Interviewer: The binder covers a face of a lipocalin-like domain-containing protein from Akkermansia, made of strands and neighbouring loops. It is a nanobody, numbered sequentially along its chain.

The target sequence is MKFSLFLPALFLLAASCSMQPTPARLSGSWIQPVPGQPGHVQGMQLLPDGRAVSINMHTLLYQGWQLDGSRLILTGKSMGNGNSSLFTATSTIDSLSRNTLILNTDGTREIYTRMTDADGR

The starting binder is EVQLQASGGGLVQAGGSLRLSCAASRSLSSFDRMGWYRQAPGKQRELVASIHFRGITAYPDSVKGRFAISRDNAENTVYLQMNSLKPEDTAVYYCNTETFRGDEFWGQGTQVTVSS

Here is the predicted structure of the unmutated complex.
């Protein structure tokens, strides 16, 4: 009896494109362009000890991060007009490679690029 | 220049719901943060909800679990869903935006009155 070989190659290619998230792979500085400001970047530094630090952001001051499977949990302060509130945000990691991180927070997707050694790591 | 048009206020019974809208004259993608504030007579203006460009939201304890901020980028509109309203929620509600440069813009207020 001959079995069919109808395995879709498309599934295999998609599965091989994203790394499994680990704290070591997520640690580092992740940046994106500032909307409307060419040449300026913003983002987050994820430290190995679980601290997070905002990069060139004034309204979201990150404080901590942890990984729960494929979910990135960020904590910090939301700032504006002399007010602050603590936040906890859970993002799904839609994609992770050496130099690209794609996060989805309640339907909002953001693409980050890892800072290179030339950018001061 | 940014123009913000707030609407949707009115009179509602305690325990009821109301949805406020804030239409912006510019794409919402140009804002770092959008928020709703309220001010009752004789009180300071206070934050009740914020949403950041990443979709991260924050609320003070007084409204957490009852109020929800959201946005529709296609309509350039920010919403405040207010549920389980209390007489203490009676105030003029203002929408506000902040650009990535730190410039702030305010809409005119819309009155919310919650009767017992």
């Amino acid at each position: 009896m001959k079995f069919s070989l109808f395995l879709p190659a498309l599934f295999l290619l998609a599965a091989s494109c994203s790394m499994q998230p680990t704290p070591a792979r997520l640690s580092g500085s992740w940046i994106q362009p500032v909307p409307g400001q060419p040449g300026h970047v913003q983002g987050m530094q994820l430290l190995p000890d679980g601290r997070a630090v905002s990069i060139n952001m004034h309204t979201l001051l990150y404080q901590g991060w942890q990984l729960d499977g494929s979910r990135l949990i960020l904590t910090g302060k939301s700032m504006g007009n002399g007010n602050s509130s603590l936040f906890t945000a859970t993002s799904t990691i839609d994609s992770l490679s050496r130099n690209t991180l794609i996060l989805n927070t309640d339907g909002t997707r953001e693409i980050y690029t890892r800072m290179t050694d030339a950018d001061g790591r | 220049e940014v123009q913000l048009q707030a609407s949707g206020g009115g009179l509602v019974q305690a325990g009821g719901s109301l949805r406020l809208s804030c239409a912006a004259s510019r794409s919402l993608s140009s804002f770092d943060r959008m928020g709703w504030y309220r001010q009752a007579p004789g009180k300071q203006r206070e934050l009740v909800a914020s949403i950041h460009f990443r979709g991260i939201t924050a609320y003070p304890d007084s409204v957490k679990g009852r109020f929800a901020i959201s946005r529709d980028n296609a309509e350039n509109t920010v919403y405040l869903q207010m549920n389980s309203l209390k007489p203490e929620d009676t105030a003029v509600y203002y929408c506000n935006t902040e650009t990535f440069r730190g410039d702030e813009f305010w809409g005119q207020g819309t009155q919310v009155t919650v009767s017992s």

What does that surface offer?

Designer: The target's strands present hydrophobic L60, Y62 and F87 alongside polar S78, while its loops supply V34, P35, T59 and N81. All structures and effects here come from computation, not from experiment.

Interviewer: Taking the start as the reference, what does S50T in CDR2 do?

Designer: It is expected to help. Binder S50 hydrogen-bonds to target S78, whereas threonine only grazes it, so the contacts don't explain the gain. This mutant becomes the reference.

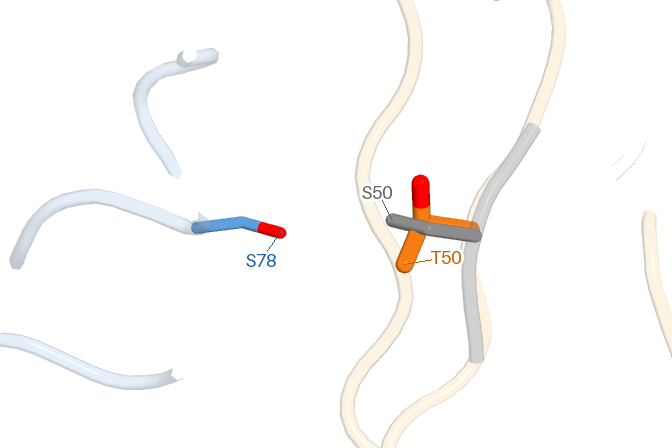
S50T beside target S78, with the old side chain gray, the new one orange and target residues blue. Here and below, any dashes link polar atoms that lie close in one sampled model; only those that persist from model to model count as bonds in the text.

Interviewer: And H52Y with F53L, also in CDR2?

Designer: Computed binding goes down sharply. Tyrosine still touches target T59, L60 and S78, but leucine gives up the phenylalanine's packing against target M57 and E110. Crowding at 52 or the missing ring at 53 could be responsible.

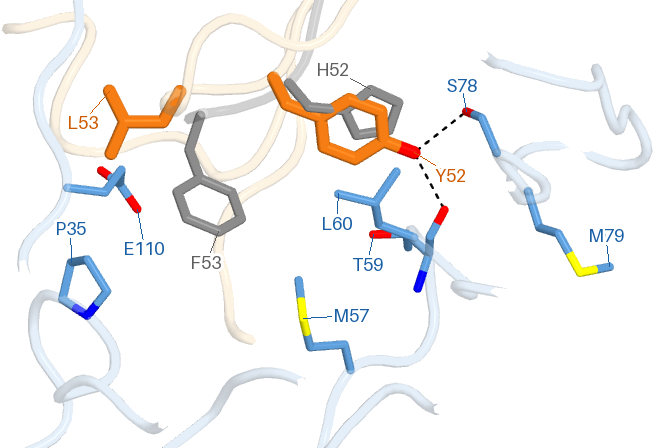
H52Y and F53L with target T59, L60, S78 and E110.

Interviewer: What about F100M and E104D in CDR3?

Designer: That mutant is a far poorer predicted binder. In the reference, binder F100 rests against target V34, P35 and Q42, and binder E104 against target N81. The mutant has no reliable modelled placement, so its contacts can't be read.

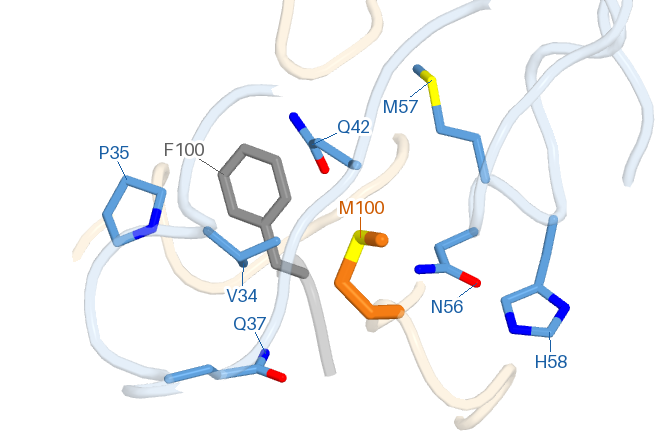
F100M with target V34, P35, Q37 and Q42.

Interviewer: How do R33I in CDR1 and G55K in CDR2 fare?

Designer: They are predicted to impair binding greatly. Isoleucine loses the arginine's packing on target T59 and G80. Lysine hydrogen-bonds to target T108, which glycine hardly reached, but binder R71 loses its own bond there, suggesting displacement.

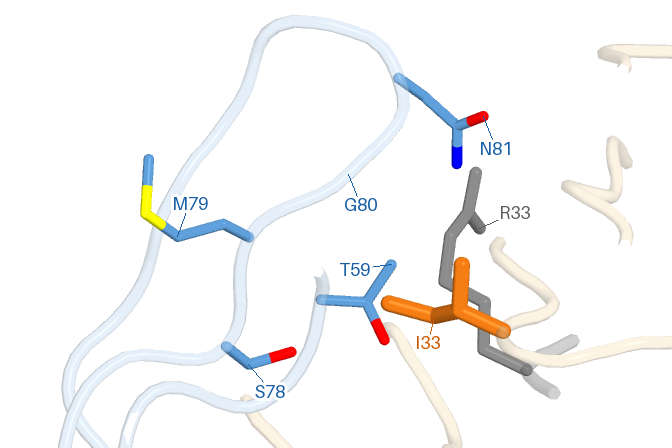
R33I with target T59, G80 and N81.

Interviewer: What happens with F100S alone?

Designer: It is expected to hurt badly, and again the binder's placement is uncertain. Small, polar serine presumably cannot replace the ring's broad contact with target V34 and P35.

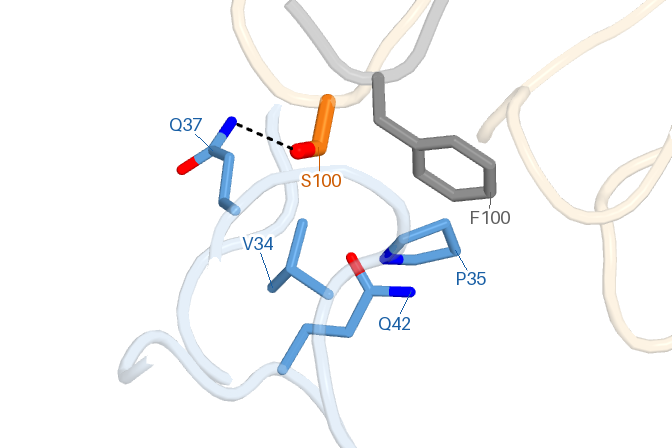
F100S with target V34, P35, Q37 and Q42.

Interviewer: And F100K together with Y59F in CDR2?

Designer: Computed binding falls steeply. Lysine retains packing only on target V34, and the backbone hydrogen bond to target Q37 disappears. Binder position 59 also loses its faint contact with target S85.

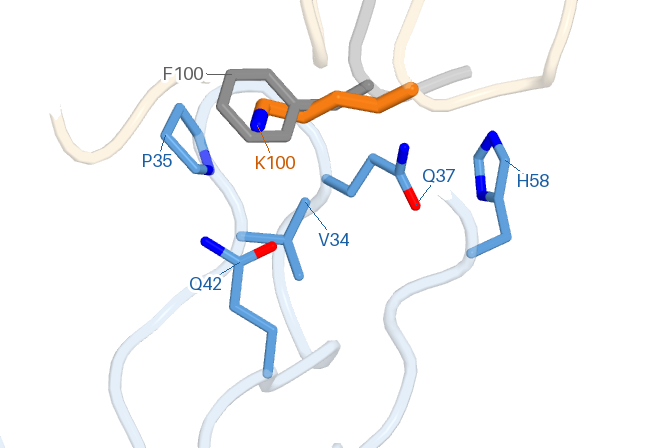
F100K with target V34, P35, Q37 and Q42.

Interviewer: What of T57I in CDR2 with E104S in CDR3?

Designer: The pair is predicted to improve binding, and both edits enter the reference. Isoleucine, like threonine, just brushes target F87. Serine hydrogen-bonds to target N81, where glutamate only packed, and binder Y37 gains a bond to N81 too. A short polar group may suit that amide, though neither edit is isolated.

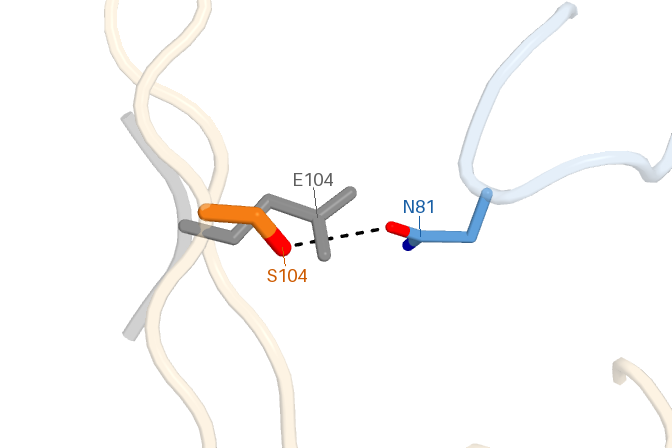
E104S beside target N81.

Interviewer: Does S29R in CDR1 change anything?

Designer: Computed binding stays about level, and the reference stands. Either side chain scarcely reaches target P35, so this position seems peripheral.

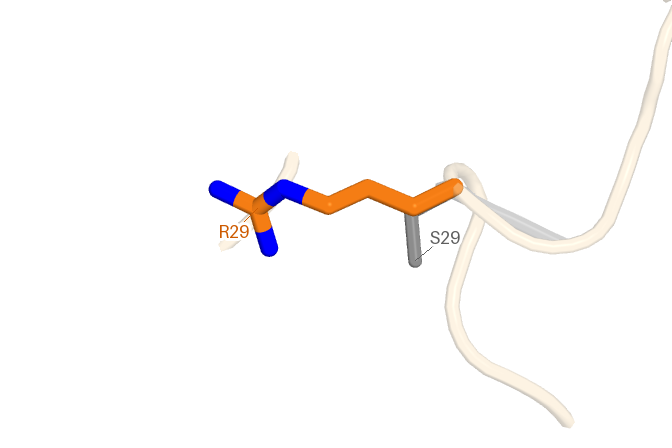
S29R, with no target residue close enough to be drawn.

Interviewer: How about R33M in CDR1 and R54P in CDR2?

Designer: This is a better predicted binder and becomes the reference. Methionine keeps only the packing on target T59. Proline stays against target L60, giving up the arginine's hydrogen bonds to target Y62 and Y112. Meanwhile, binder T50 bonds to target S78 and binder F53 settles against target P35. Proline may stiffen the loop favourably, but the edits share the credit.

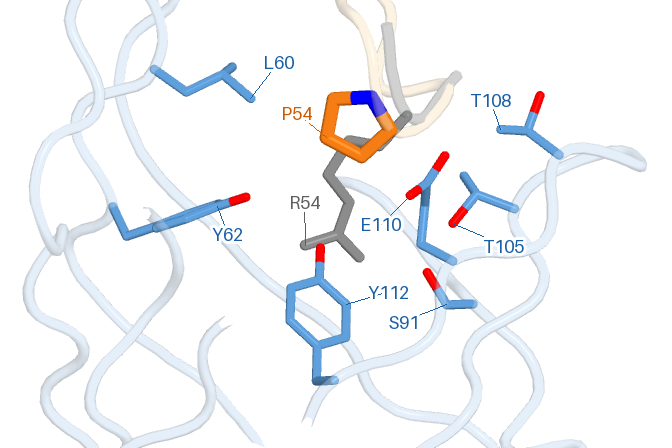
R54P with target L60, Y62, E110 and Y112.

Interviewer: What comes of F53L in CDR2 with F100G in CDR3?

Designer: They are expected to hurt. Leucine holds target P35 but loses E110. Glycine makes a backbone hydrogen bond to target H58, yet has no side chain to cover V34, P35 and Q42. Either missing ring could matter.

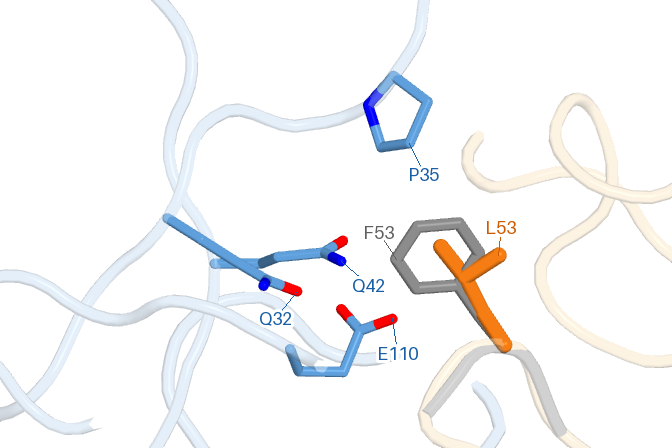
F53L with target Q32, P35, Q42 and E110.

Interviewer: And P54H with A58N, both in CDR2?

Designer: Computed binding drops a long way. Histidine still meets target L60, and asparagine adds contacts with target S78 and S85, which alanine only skimmed. However, binder E98 and F100 lose hydrogen bonds to target N81 and Q37, so the added bulk may shift the binder.

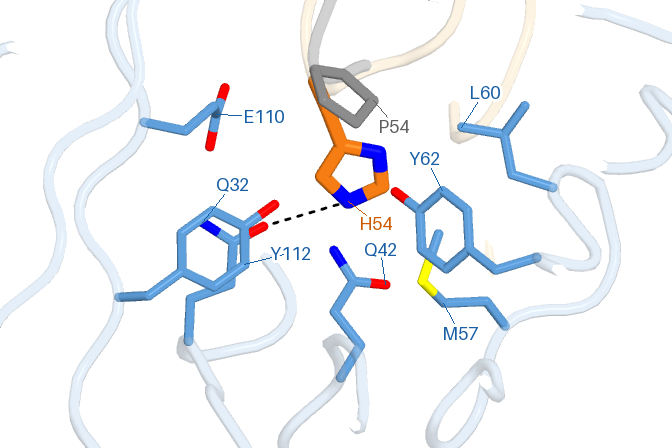
P54H with target L60, Y62, E110 and Y112.

Interviewer: What does E98D in CDR3 do?

Designer: It is expected to make little difference, so glutamate stays. The shorter aspartate loses the hydrogen bonds to target N81, which suggests they are dispensable in this design.

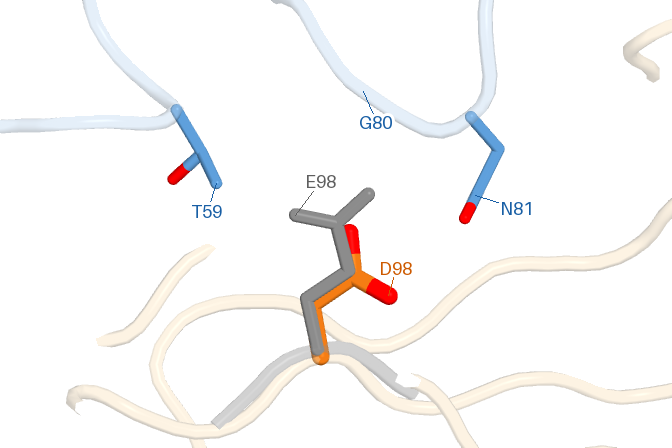
E98D with target T59, G80 and N81.

Interviewer: How does I57R in CDR2 go with F100V in CDR3?

Designer: The mutant is a poorer predicted binder. Arginine gains a salt bridge to target D106, but valine touches only target V34, dropping P35, Q42 and Q37. The new charge pair apparently doesn't make up for that.

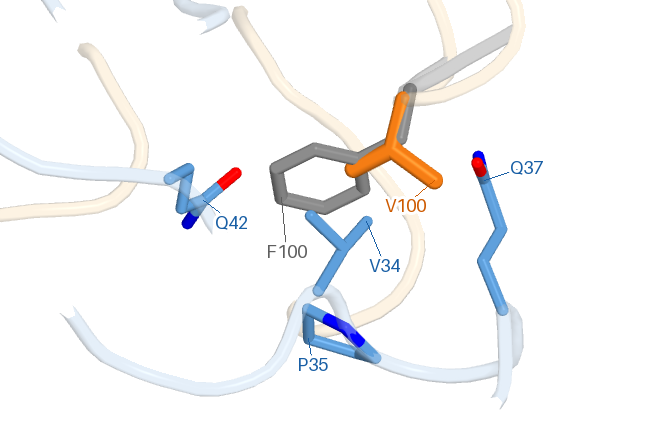
F100V with target V34, P35, Q37 and Q42.

Interviewer: What about G55R alone, in CDR2?

Designer: It is predicted to impair binding severely. Arginine packs against target T105 and T108, but binder P54 leaves target L60, F53 leaves target E110, and R71 loses target T108. As with lysine, a long side chain here seems to disturb its neighbours.

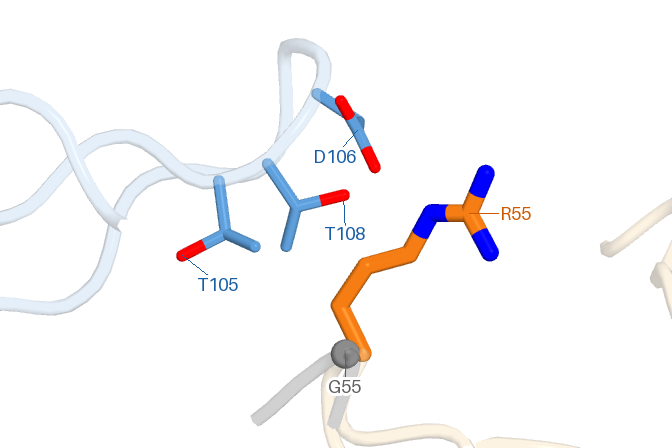
G55R with target T105, D106 and T108.

Interviewer: And P54R with I56M in the same loop?

Designer: Together they are expected to hurt a great deal. Arginine regains hydrogen bonds to target Y62 and Y112 and forms a salt bridge with E110. Methionine keeps target L60, F87 and A89 but loses Y62. Branched isoleucine may fit that hydrophobic patch better, though losing proline could also contribute.

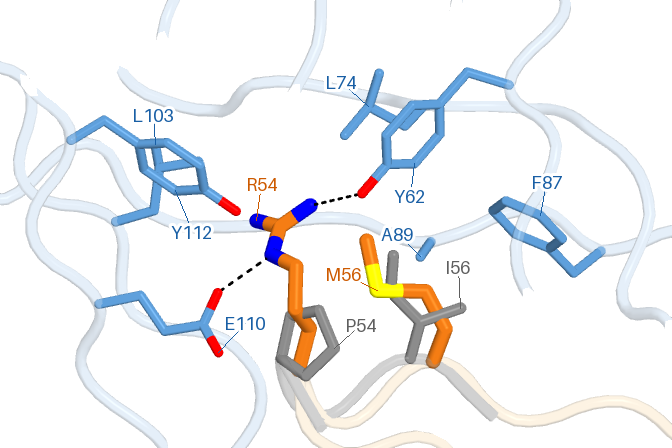
P54R and I56M with target Y62, F87, A89, E110 and Y112.

Interviewer: What is the effect of I57L in CDR2?

Designer: Computed binding is essentially unchanged, and isoleucine remains. Both isomers only graze target F87, so their shape probably matters little.

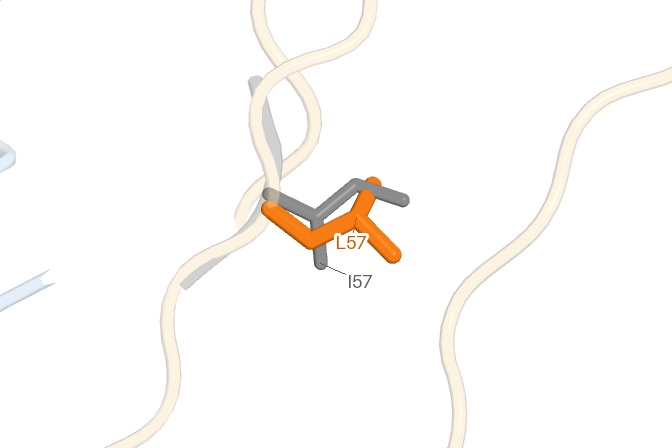
I57L, with no target residue near enough to be drawn.

Interviewer: And T50S in CDR2 with S104T in CDR3?

Designer: The mutant is a comparable predicted binder, leaving the reference in place. Serine at 50 keeps the hydrogen bond to target S78, while threonine at 104 loses the one to target N81. These small hydroxyl swaps seem tolerated together.

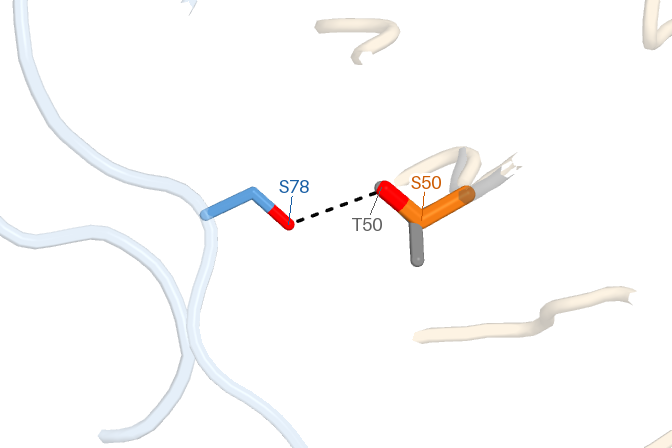
T50S beside target S78.

Interviewer: What does A58I in CDR2 do?

Designer: Computed binding goes down markedly. Isoleucine presses on target S78, which alanine hardly touched, while binder T50 loses its bond to S78 and binder Y37 its bond to target G80. The asparagine mutant also fits the idea that space here is tight.

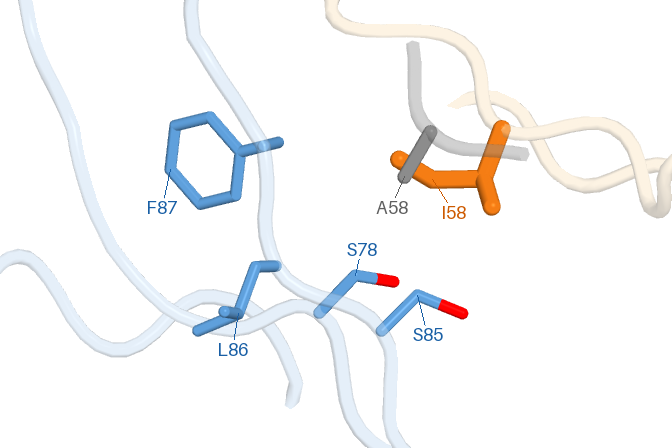
A58I with target S78, S85, L86 and F87.

Interviewer: Which design comes out best overall?

Designer: The one carrying R33M, S50T, R54P, T57I and E104S. It is a far better predicted binder than the start, with a confidently modelled interface.

Its sequence is EVQLQASGGGLVQAGGSLRLSCAASRSLSSFDMMGWYRQAPGKQRELVATIHFPGIIAYPDSVKGRFAISRDNAENTVYLQMNSLKPEDTAVYYCNTETFRGDSFWGQGTQVTVSS

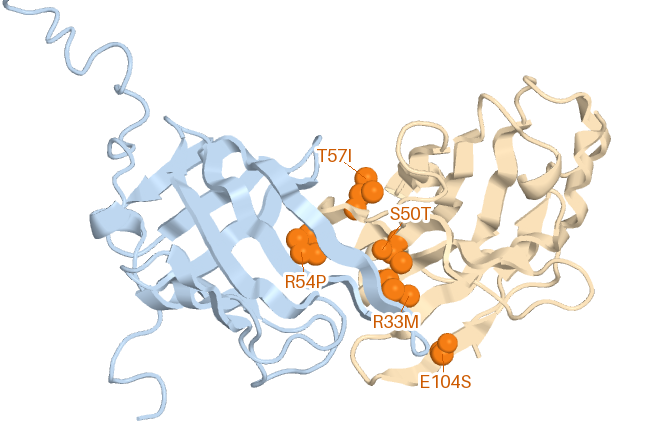
The final complex, with the target pale blue, the binder pale orange and side chains that differ from the start as orange spheres.

Interviewer: So what does this target want from a binder?

Designer: The predictions favor an aromatic ring at binder position 100, covering target V34, P35 and Q42. Every mutant replacing that phenylalanine is a poorer predicted binder. They also favor a hydrophobic CDR2, with F53 against target P35 and E110, P54 against L60, and I56 against L60, Y62, F87 and A89, although the evidence there comes from paired edits.

Polar binder side chains complete the modelled interface: D32, H52 and a small hydroxyl at 50 serve target T59 and S78, while Y37, N96, E98 and S104 surround target N81. Binder positions 55 and 58 appear to need small residues, glycine and alanine. Avoid bulk there, and avoid adding a salt bridge or hydrogen bond at the cost of existing packing.